Substitutions in a nanobody modelled against a SpoVT-AbrB domain-containing protein

The target is a SpoVT-AbrB domain-containing protein from Roseibacillus, possibly one domain of it: MGVPSQSLEGVADHKLDTKYRVAVPAAWRPASGQSVQLRLLRWKHLKVPVLRAMTHEAFEALIESIATNGDVPTGIRNAQKQAVYGESTSVTLNDQGKLTVPKRTAEDFGFEAGGAVHLIGRGRAFDLVSPAHMEELREKEREILESLYDSVDFG

Starting nanobody, numbered sequentially rather than by an antibody scheme: QVQLVESGGGSVQAGGSLRLSCAASGNTFKIFFAGWFRQGPGKEREGVASISRSLNLTYYTDSVKGRFTISQDNAKNTIYLQMNSLKPEDTAMYFCAGLVLDDNGDTYKLTPTYWGRGTQVTVSS

A model of the two together, with the target as the first chain:
Amino acid sequence: MGVPSQSLEGVADHKLDTKYRVAVPAAWRPASGQSVQLRLLRWKHLKVPVLRAMTHEAFEALIESIATNGDVPTGIRNAQKQAVYGESTSVTLNDQGKLTVPKRTAEDFGFEAGGAVHLIGRGRAFDLVSPAHMEELREKEREILESLYDSVDFG
Amino acid sequence: QVQLVESGGGSVQAGGSLRLSCAASGNTFKIFFAGWFRQGPGKEREGVASISRSLNLTYYTDSVKGRFTISQDNAKNTIYLQMNSLKPEDTAMYFCAGLVLDDNGDTYKLTPTYWGRGTQVTVSS
């Protein structure tokens, strides 16, 4: 997570162990090799449930972007911020590069002990995606790829 | 901001091959989907092939399936279009385009956000 100035990119497939931990790609780990706390958000990508992990700094930047979005009324912005806080929790990425996912959260999002976890880089964050939701995400992306040409407005 | 620059166009005889490249610079991590479009003389711009950045899923229009291959090298911020078995009807200006999603990973509008200036492909019989 703390590699200097590099975006989190790529896809990795790992397994959730019996203690609900999953390996994080080495390139996404803190350069120090020390244990860190990350914010884990109950989130959606293309309306597909994902767990989104980010640093505290990236999380605060997300909150600030919501707070300063002049295209959205202040009352709605405040509700959005409250929802993001309510859908997040602190989790540990330990010095062995394993991220602990709370058991209830893992189960709610379709992960199983010993089962696969897909990790997807998202720039300043990464997503944990269950096998079932990964298939749904692939289907949504296929639809977008195909429909991109049907609704194009060239101006 | 993102800038897209196409290269690799040119003239070729029917049955030949060309490889187009699209180099991206700037905040390229914002692009979730990328694609190639083309515009022939007197025609509307049409989609050719697209690719998802994260999952490497691809889509092709029927007229190019089996002949064209879209690919990407995310380390170089570049997408490619390998065009084989070219036909005179493939003659067009080819454009690279990118689609950005909002902060929630959704899009209200499925219109490419960024466009390159294009590269000409001419296929003679």
């Amino acid at each position: 997570m703390g590699v200097p100035s590099q975006s989190l990119e790529g896809v990795a497939d790992h397994k959730l162990d019996t203690k609900y931990r999953v390996a994080v790609p080495a390139a996404w780990r803190p350069a120090s090799g020390q244990s860190v706390q990350l914010r884990l958000l109950r989130w959606k990508h293309l309306k597909v449930p994902v767990l989104r992990a980010m640093t505290h700094e990236a999380f605060e930047a997300l909150i600030e972007s919501i707070a300063t979005n002049g295209d959205v009324p202040t009352g709605i912005r405040n509700a959005q911020k409250q929802a993001v806080y309510g859908e997040s929790t602190s989790v540990t990425l330990n010095d062995q590069g394993k991220l602990t996912v709370p058991k209830r959260t893992a189960e709610d999002f379709g992960f199983e002990a010993g089962g696969a976890v897909h990790l997807i880089g998202r720039g300043r964050a990464f997503d944990l995606v269950s096998p079932a939701h990964m298939e749904e995400l692939r289907e949504k992306e296929r639809e977008i790829l195909e429909s991109l040409y049907d609704s194009v407005d060239f101006g | 901001q993102v800038q897209l620059v196409e290269s690799g166009g040119g003239s070729v005889q029917a049955g030949g091959s060309l490889r187009l490249s699209c180099a991206a610079s700037g905040n390229t991590f914002k692009i979730f989907f990328a694609g190639w479009f083309r515009q022939g003389p007197g025609k509307e711009r049409e989609g050719v092939a697209s690719i998802s950045r994260s999952l490497n899923l691809t889509y092709y229009t029927d007229s190019v399936k089996g002949r064209f291959t879209i690919s990407q090298d995310n380390a170089k911020n570049t997408i490619y279009l390998q065009m084989n078995s070219l036909k005179p009807e493939d003659t067009a200006m080819y454009f690279c385009a990118g689609l950005v999603l909002d902060d929630n990973g959704d899009t209200y509008k499925l219109t490419p956000t960024y466009w390159g200036r294009g590269t000409q492909v001419t296929v003679s019989s």

All structures and outcomes here are computed predictions, not assay measurements.

Mutant 1 makes two CDR3 substitutions in the starting design, Asn104→Met and Asp106→Gln. Asn104 only grazes target Trp43, Lys44 and His45, and Asp106 grazes target Leu46 and Lys47. The pair is predicted to boost binding and becomes the baseline. Met104 packs against the target's Trp43, Ile66 and Gln80, while Gln106 stays peripheral. A flexible, nonpolar side chain probably suits this largely hydrophobic patch better than a short amide, although neither substitution is tested alone.

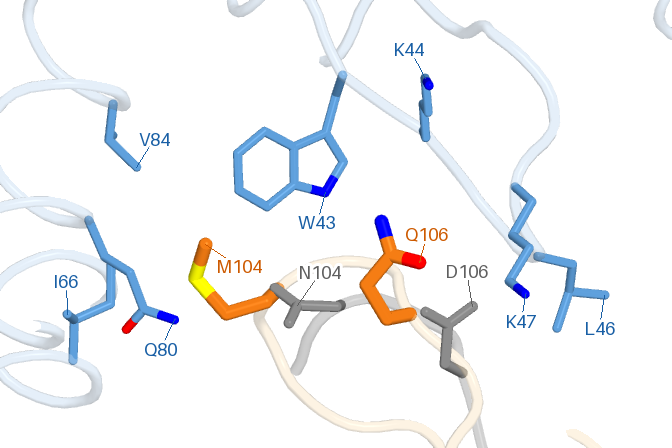
Asn104→Met and Asp106→Gln near target Trp43, Lys47, Ile66 and Gln80, with old side chains gray, new ones orange and target residues blue. These views use one predicted model apiece and draw its polar contacts as dashes; the text counts only contacts that most of the models share.

Mutant 2 carries Gln106→Glu, at a position that lightly touches target Lys44 and Lys47. Expected affinity is about the same, and Gln106 stays. Glu106 only brushes Lys47 and forms no salt bridge, so the nearby positive charge apparently offers little to gain.

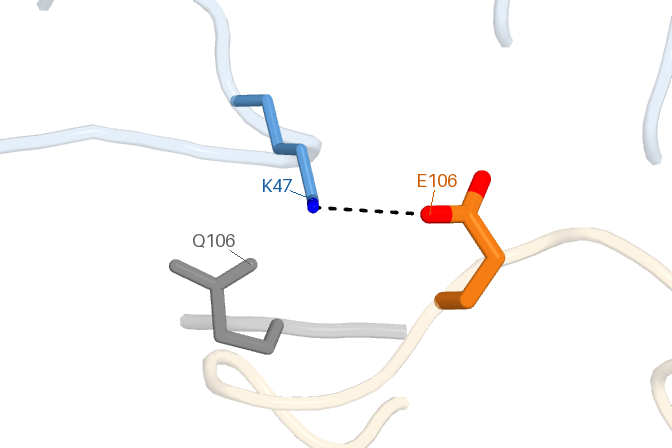
Gln106→Glu beside target Lys47, with the earlier binder laid onto the new pose.

Mutant 3 combines Phe33→His in CDR1 with Thr107→Ser in CDR3. Phe33 lies against Glu141, Ile144 and Leu145 on a target helix, while Thr107 has no stable contact. The mutant ranks level with the baseline and is not kept. His33 retains that packing and adds a hydrogen bond to Glu141, and Ser107 remains free. The new bond may merely offset the cost of burying a more polar ring.

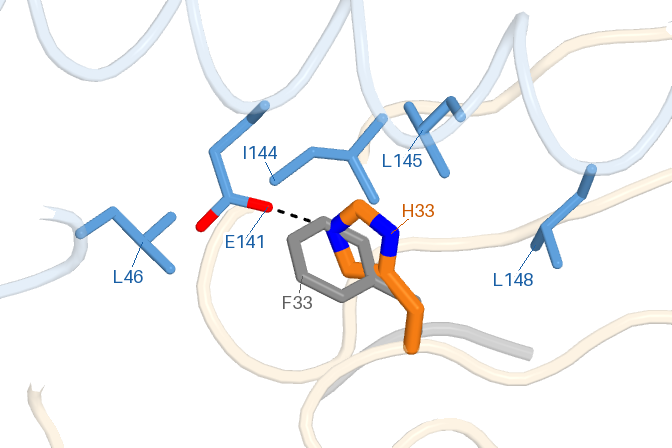
Phe33→His against target Glu141, Ile144 and Leu145.

Mutant 4 introduces Asp103→Phe in CDR3, where the aspartate skims target Trp43, Leu62 and Ser65. Predicted binding is essentially unchanged, so Asp103 remains. Phe103 packs against target Trp43, Leu62 and Ile66, but the binder's Met104 loses Ile66, suggesting that the two neighbors compete for one surface.

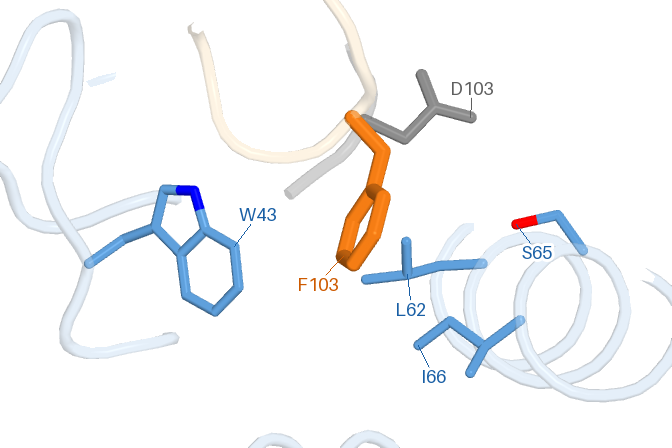
Asp103→Phe near target Trp43, Leu62, Ser65 and Ile66.

In mutant 5, Gly105→Pro replaces a CDR3 residue that makes only glancing contact with target Trp43, Lys44 and His45. This is expected to enhance affinity, and the baseline takes it up. Pro105 packs against Trp43, and its backbone hydrogen-bonds to target Gln80. Nearby, the binder's Asp103 gains a hydrogen bond to Trp43, and its Leu101 meets target His45. Proline restricts the backbone and may hold the loop in a shape that fits this surface.

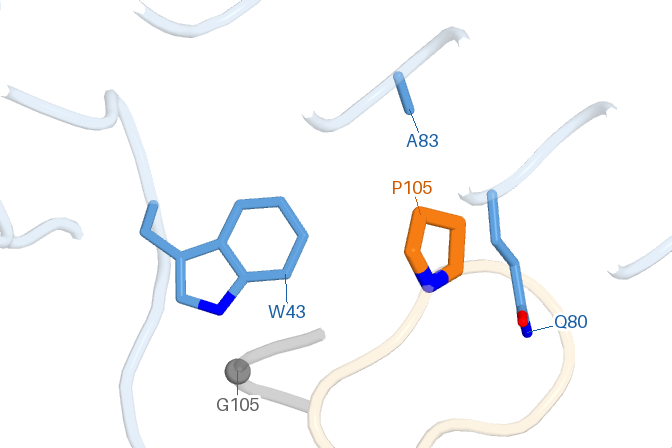
Gly105→Pro near target Trp43, Gln80 and Ala83, with the earlier binder laid onto the new pose.

Mutant 6 pairs Phe33→Leu with Asp103→Leu. In the current baseline, Phe33 touches target Leu46 as well as Glu141, Ile144 and Leu145. Asp103 packs against and hydrogen-bonds to target Trp43, and forms a salt bridge with target Arg52. The mutant ranks far worse and is dropped. No reliable complex is predicted, so the new contacts are unknown. Loss of the ring, the charge or both could be responsible.

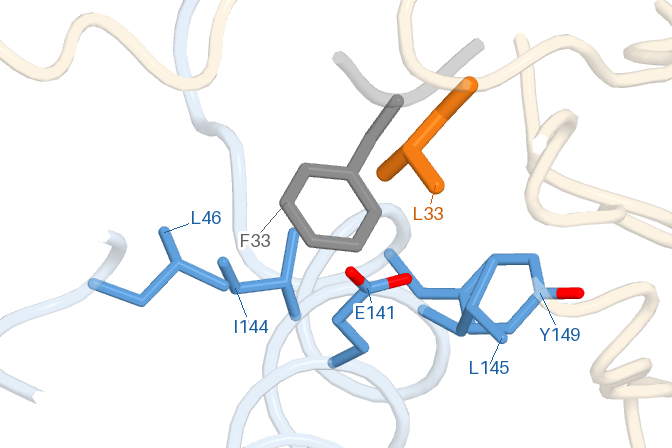
Phe33→Leu with target Leu46, Glu141, Ile144 and Leu145.

Mutant 7 brings Ile51→Tyr in CDR2 and Leu99→Trp in CDR3, at positions that just reach target Leu145 and Ile144, respectively. Together they are predicted to diminish binding sharply, and neither is retained. Tyr51 still only grazes Leu145. Trp99 packs against target Leu148, but the binder's Phe37 loses that contact, and its Phe33 and Leu101 lose target Leu46 and His45. The added bulk at either position may disturb existing packing.

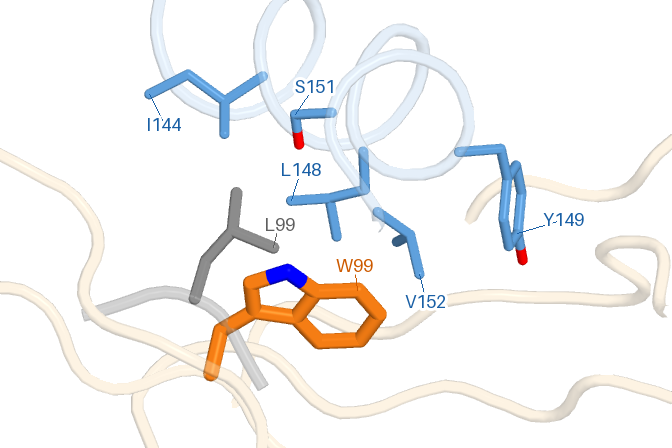
Leu99→Trp near target Ile144, Leu148, Tyr149 and Val152.

Mutant 8 tests Phe33→Trp with Leu99→Met. Phe33 spans target Leu46 and the helix around Ile144, which Leu99 touches lightly. Expected affinity falls steeply, and the baseline stands. The model finds no trustworthy binding mode. Tryptophan may be too large for the space at position 33, but its effect cannot be separated from that of Met99.

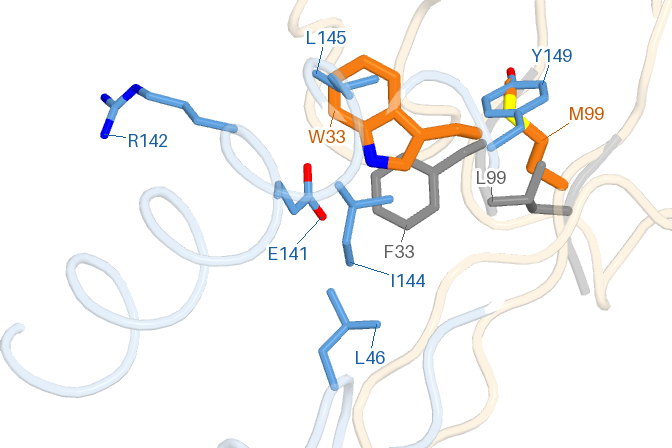
Phe33→Trp and Leu99→Met laid onto the earlier design's pose, near target Leu46, Glu141, Ile144 and Leu145.

Mutant 9 returns to Asp103→Phe, now with Pro105 present and the aspartate bonded to target Trp43 and Arg52. This time the substitution ranks far worse and is rejected. Phe103 hardly reaches Trp43, both polar bonds disappear, and the binder's Phe33, Phe37 and Leu55 each lose a contact. The contrast with mutant 4 suggests that the aspartate becomes valuable once the loop positions it to make those bonds.

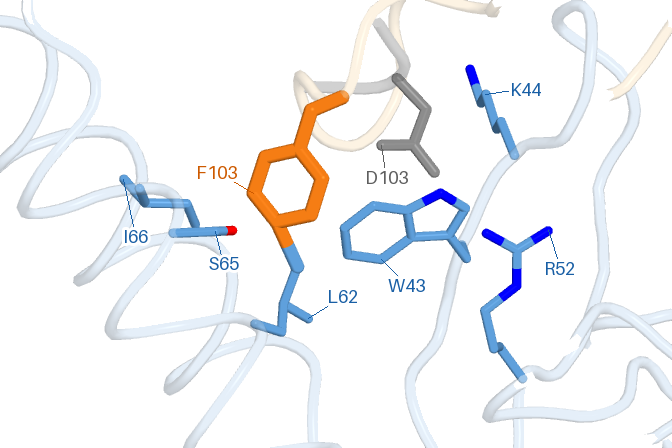
Asp103→Phe near target Trp43, Arg52, Leu62 and Ile66.

Mutant 10 has Ala34→Leu, at a CDR1 position with no persistent target contact. It is expected to reduce affinity, so alanine stays. Leu34 does not engage the target either, and the contacts leave the loss unexplained.

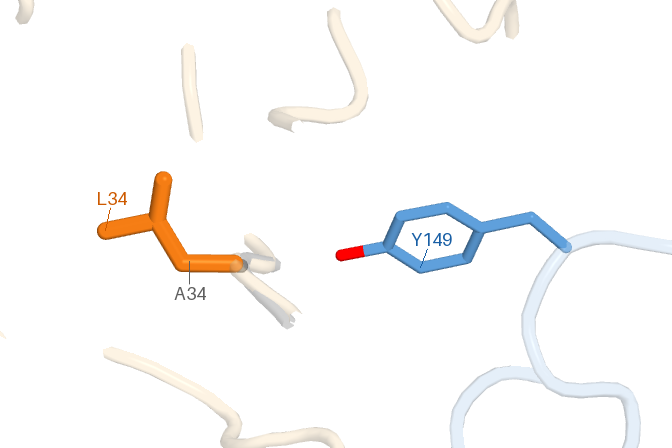
Ala34→Leu with target Tyr149.

Mutant 11 joins Gly35→Ala in CDR1 to Tyr108→Arg in CDR3. Gly35 has no lasting target contact, whereas Tyr108 hydrogen-bonds to the backbone of target Leu46 and Lys47 and packs against both, as well as target Phe154. Predicted binding is greatly diminished, and the pair is discarded. Ala35 brushes target Leu148, Arg108 makes no stable contact, and the binder's Asp103 loses its hydrogen bond to target Trp43. Removing the tyrosine anchor and placing a positive charge near Lys47 is a plausible cause, though Ala35 may contribute.

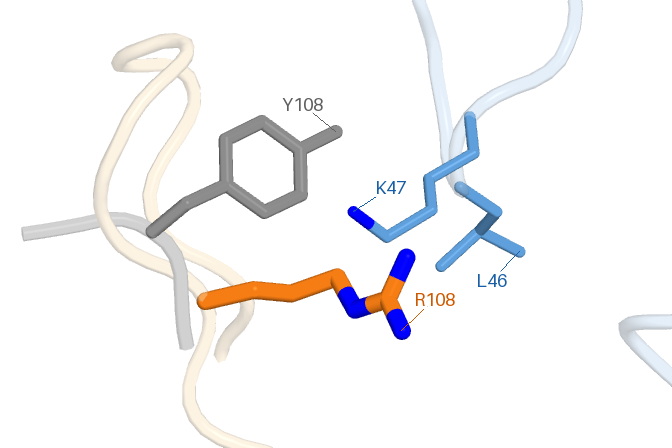
Tyr108→Arg near target Leu46 and Lys47, with the earlier binder laid onto the new pose.

Mutant 12 makes Phe33→Arg and Tyr108→Phe, changing two aromatic residues that both touch target Leu46. It ranks far below the baseline and is set aside. The complex cannot be modelled with confidence. Arginine would bring a charge into a largely nonpolar contact, and phenylalanine lacks the hydrogen-bonding hydroxyl of tyrosine, so either could be at fault.

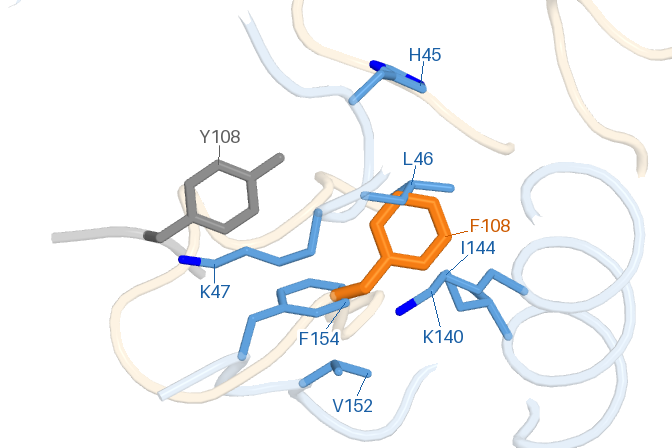
Tyr108→Phe laid onto the earlier design's pose, near target Leu46, Lys47 and Phe154.

Mutant 13 combines Ser54→Leu in CDR2 with Thr113→Val in CDR3. Ser54 hydrogen-bonds to target Arg122, and Thr113 makes no consistent contact. The substitutions are predicted to boost binding, and both enter the baseline. Leu54 trades the hydrogen bond for packing against target His45, Ile120 and Arg122. Val113 stays off the target, although the binder's Phe37, Ala97 and Leu99 gain contacts with target Phe154, Val152 and Leu148, respectively. Nonpolar packing at position 54 is a likely source of the gain, but an indirect effect of Val113 remains possible.

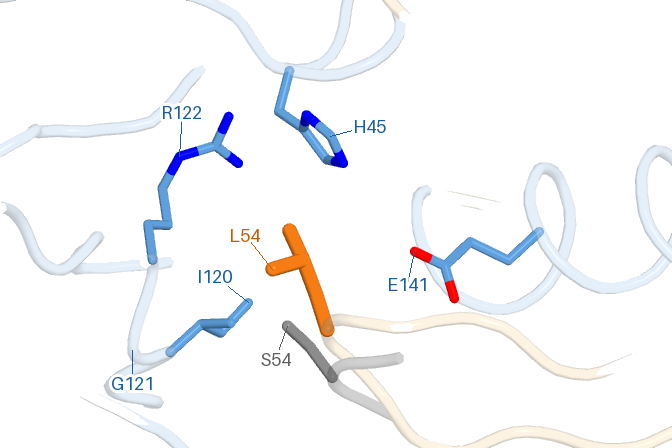
Ser54→Leu against target His45, Ile120 and Arg122.

Mutant 14 carries Leu57→Val in CDR2 and Pro105→Phe. Leu57 rests on target Arg138, and Pro105 engages target Trp43 and Gln80. A large reduction in affinity is expected, and the baseline is unchanged. Val57 touches target Arg138, Glu141 and Arg142, while Phe105 reaches target Trp43, Ile66, Gln80 and Val84. However, the binder shifts, losing the backbone hydrogen bond to Gln80 and the one from its Ser50 to target Leu145. The wider local packing seems to come at the expense of the overall fit.

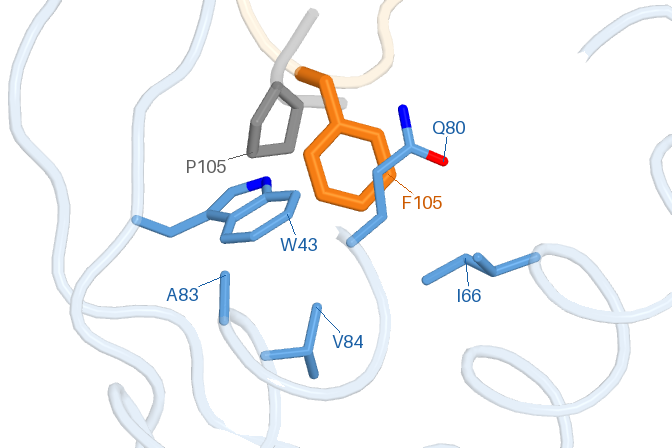
Pro105→Phe near target Trp43, Ile66, Gln80 and Val84.

Mutant 15 applies Met104→Phe and Pro105→Val to the CDR3 pair that covers target Trp43, Ile66 and Gln80. The result ranks far worse and is not carried forward. Phe104 contacts target Leu62 instead, while Val105 packs against Ile66 and Gln80 without the hydrogen bond. Neither packs against Trp43. The loop probably rearranges when it loses methionine's adaptable side chain and proline's constraint together.

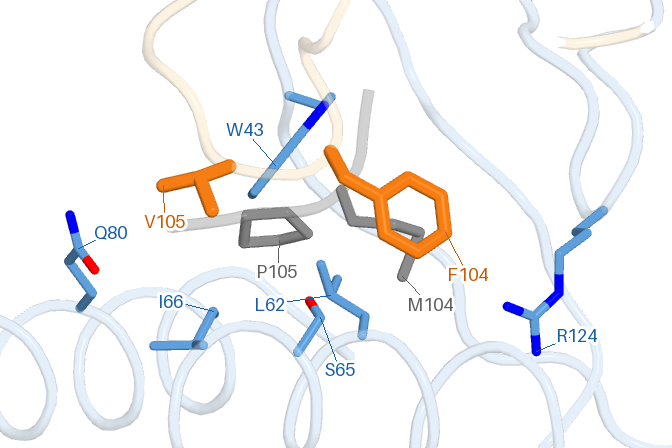
Met104→Phe and Pro105→Val near target Trp43, Leu62, Ile66 and Gln80, with the earlier binder laid onto the new pose.

Mutant 16 changes CDR2 with Leu55→Val and Thr58→Asn. Leu55 nestles among target Ile120, Met134, Leu137, Arg138 and Glu141, while Thr58 skims target Leu145. The pair is predicted to diminish binding severely and is dropped. Neither new residue holds a contact, the pose moves, and the binder's Phe37 and Arg45 lose target Phe154. Valine may be too short to anchor CDR2 in the pocket.

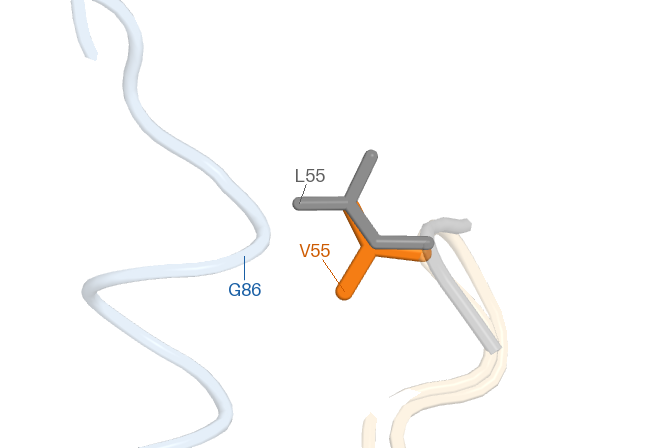
Leu55→Val with target Gly86, the earlier binder laid onto the new pose.

Mutant 17 makes Leu55→Val alone, altering the same pocket residue while keeping Thr58. This is expected to reduce affinity, though less severely, and Leu55 stays. Val55 leaves the pocket for target Val11. The binder's Leu54 loses target His45 and Ile120, and its Ser52 loses a hydrogen bond to target Glu141. Leucine's reach therefore appears to matter in itself, with Asn58 probably adding to the loss in mutant 16.

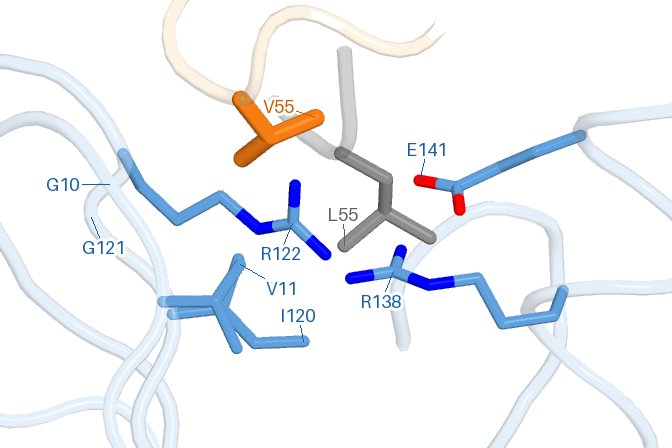
Leu55→Val near target Val11, Ile120, Arg138 and Glu141.

The best design overall is mutant 13, which carries Ser54→Leu, Asn104→Met, Gly105→Pro, Asp106→Gln and Thr113→Val. It ranks far better than the starting nanobody, and its interface is predicted with confidence.

Final sequence: QVQLVESGGGSVQAGGSLRLSCAASGNTFKIFFAGWFRQGPGKEREGVASISRLLNLTYYTDSVKGRFTISQDNAKNTIYLQMNSLKPEDTAMYFCAGLVLDDMPQTYKLTPVYWGRGTQVTVSS

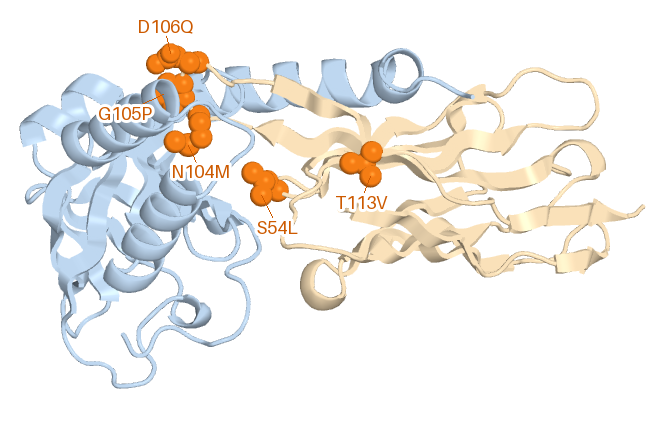
The final complex, with the target pale blue, the binder pale orange and side chains that differ from the start shown as orange spheres.

The predictions favor a binder that covers three largely nonpolar areas of this target. Along the target's helix and tail from Glu141 to Phe154, the binder supplies aromatic rings from Phe33, Phe37, Tyr59 and Trp115, with hydrogen bonds from Ser50 and Ser52. Histidine appears tolerated at position 33. At the target pocket around Ile120, Met134 and Leu137, the predictions favor the reach of binder Leu55, with Leu54 beside it. At target Trp43, Ile66 and Gln80, they favor flexible, nonpolar Met104 and rigid Pro105 in CDR3, supported by Asp103 pairing with target Arg52. The binder's Tyr108 rests against target Lys47, and position 106 accepts glutamine or glutamate.

The predictions disfavor shortening binder Leu55, enlarging Ala34 and replacing Asp103 with phenylalanine once Pro105 is present. With less certainty, since the evidence comes from paired substitutions, they also disfavor leucine, tryptophan or arginine at position 33, added bulk at 51 or 99, and replacement of Met104, Pro105 or Tyr108. Extra packing tends to rank better only when the main anchors stay in place.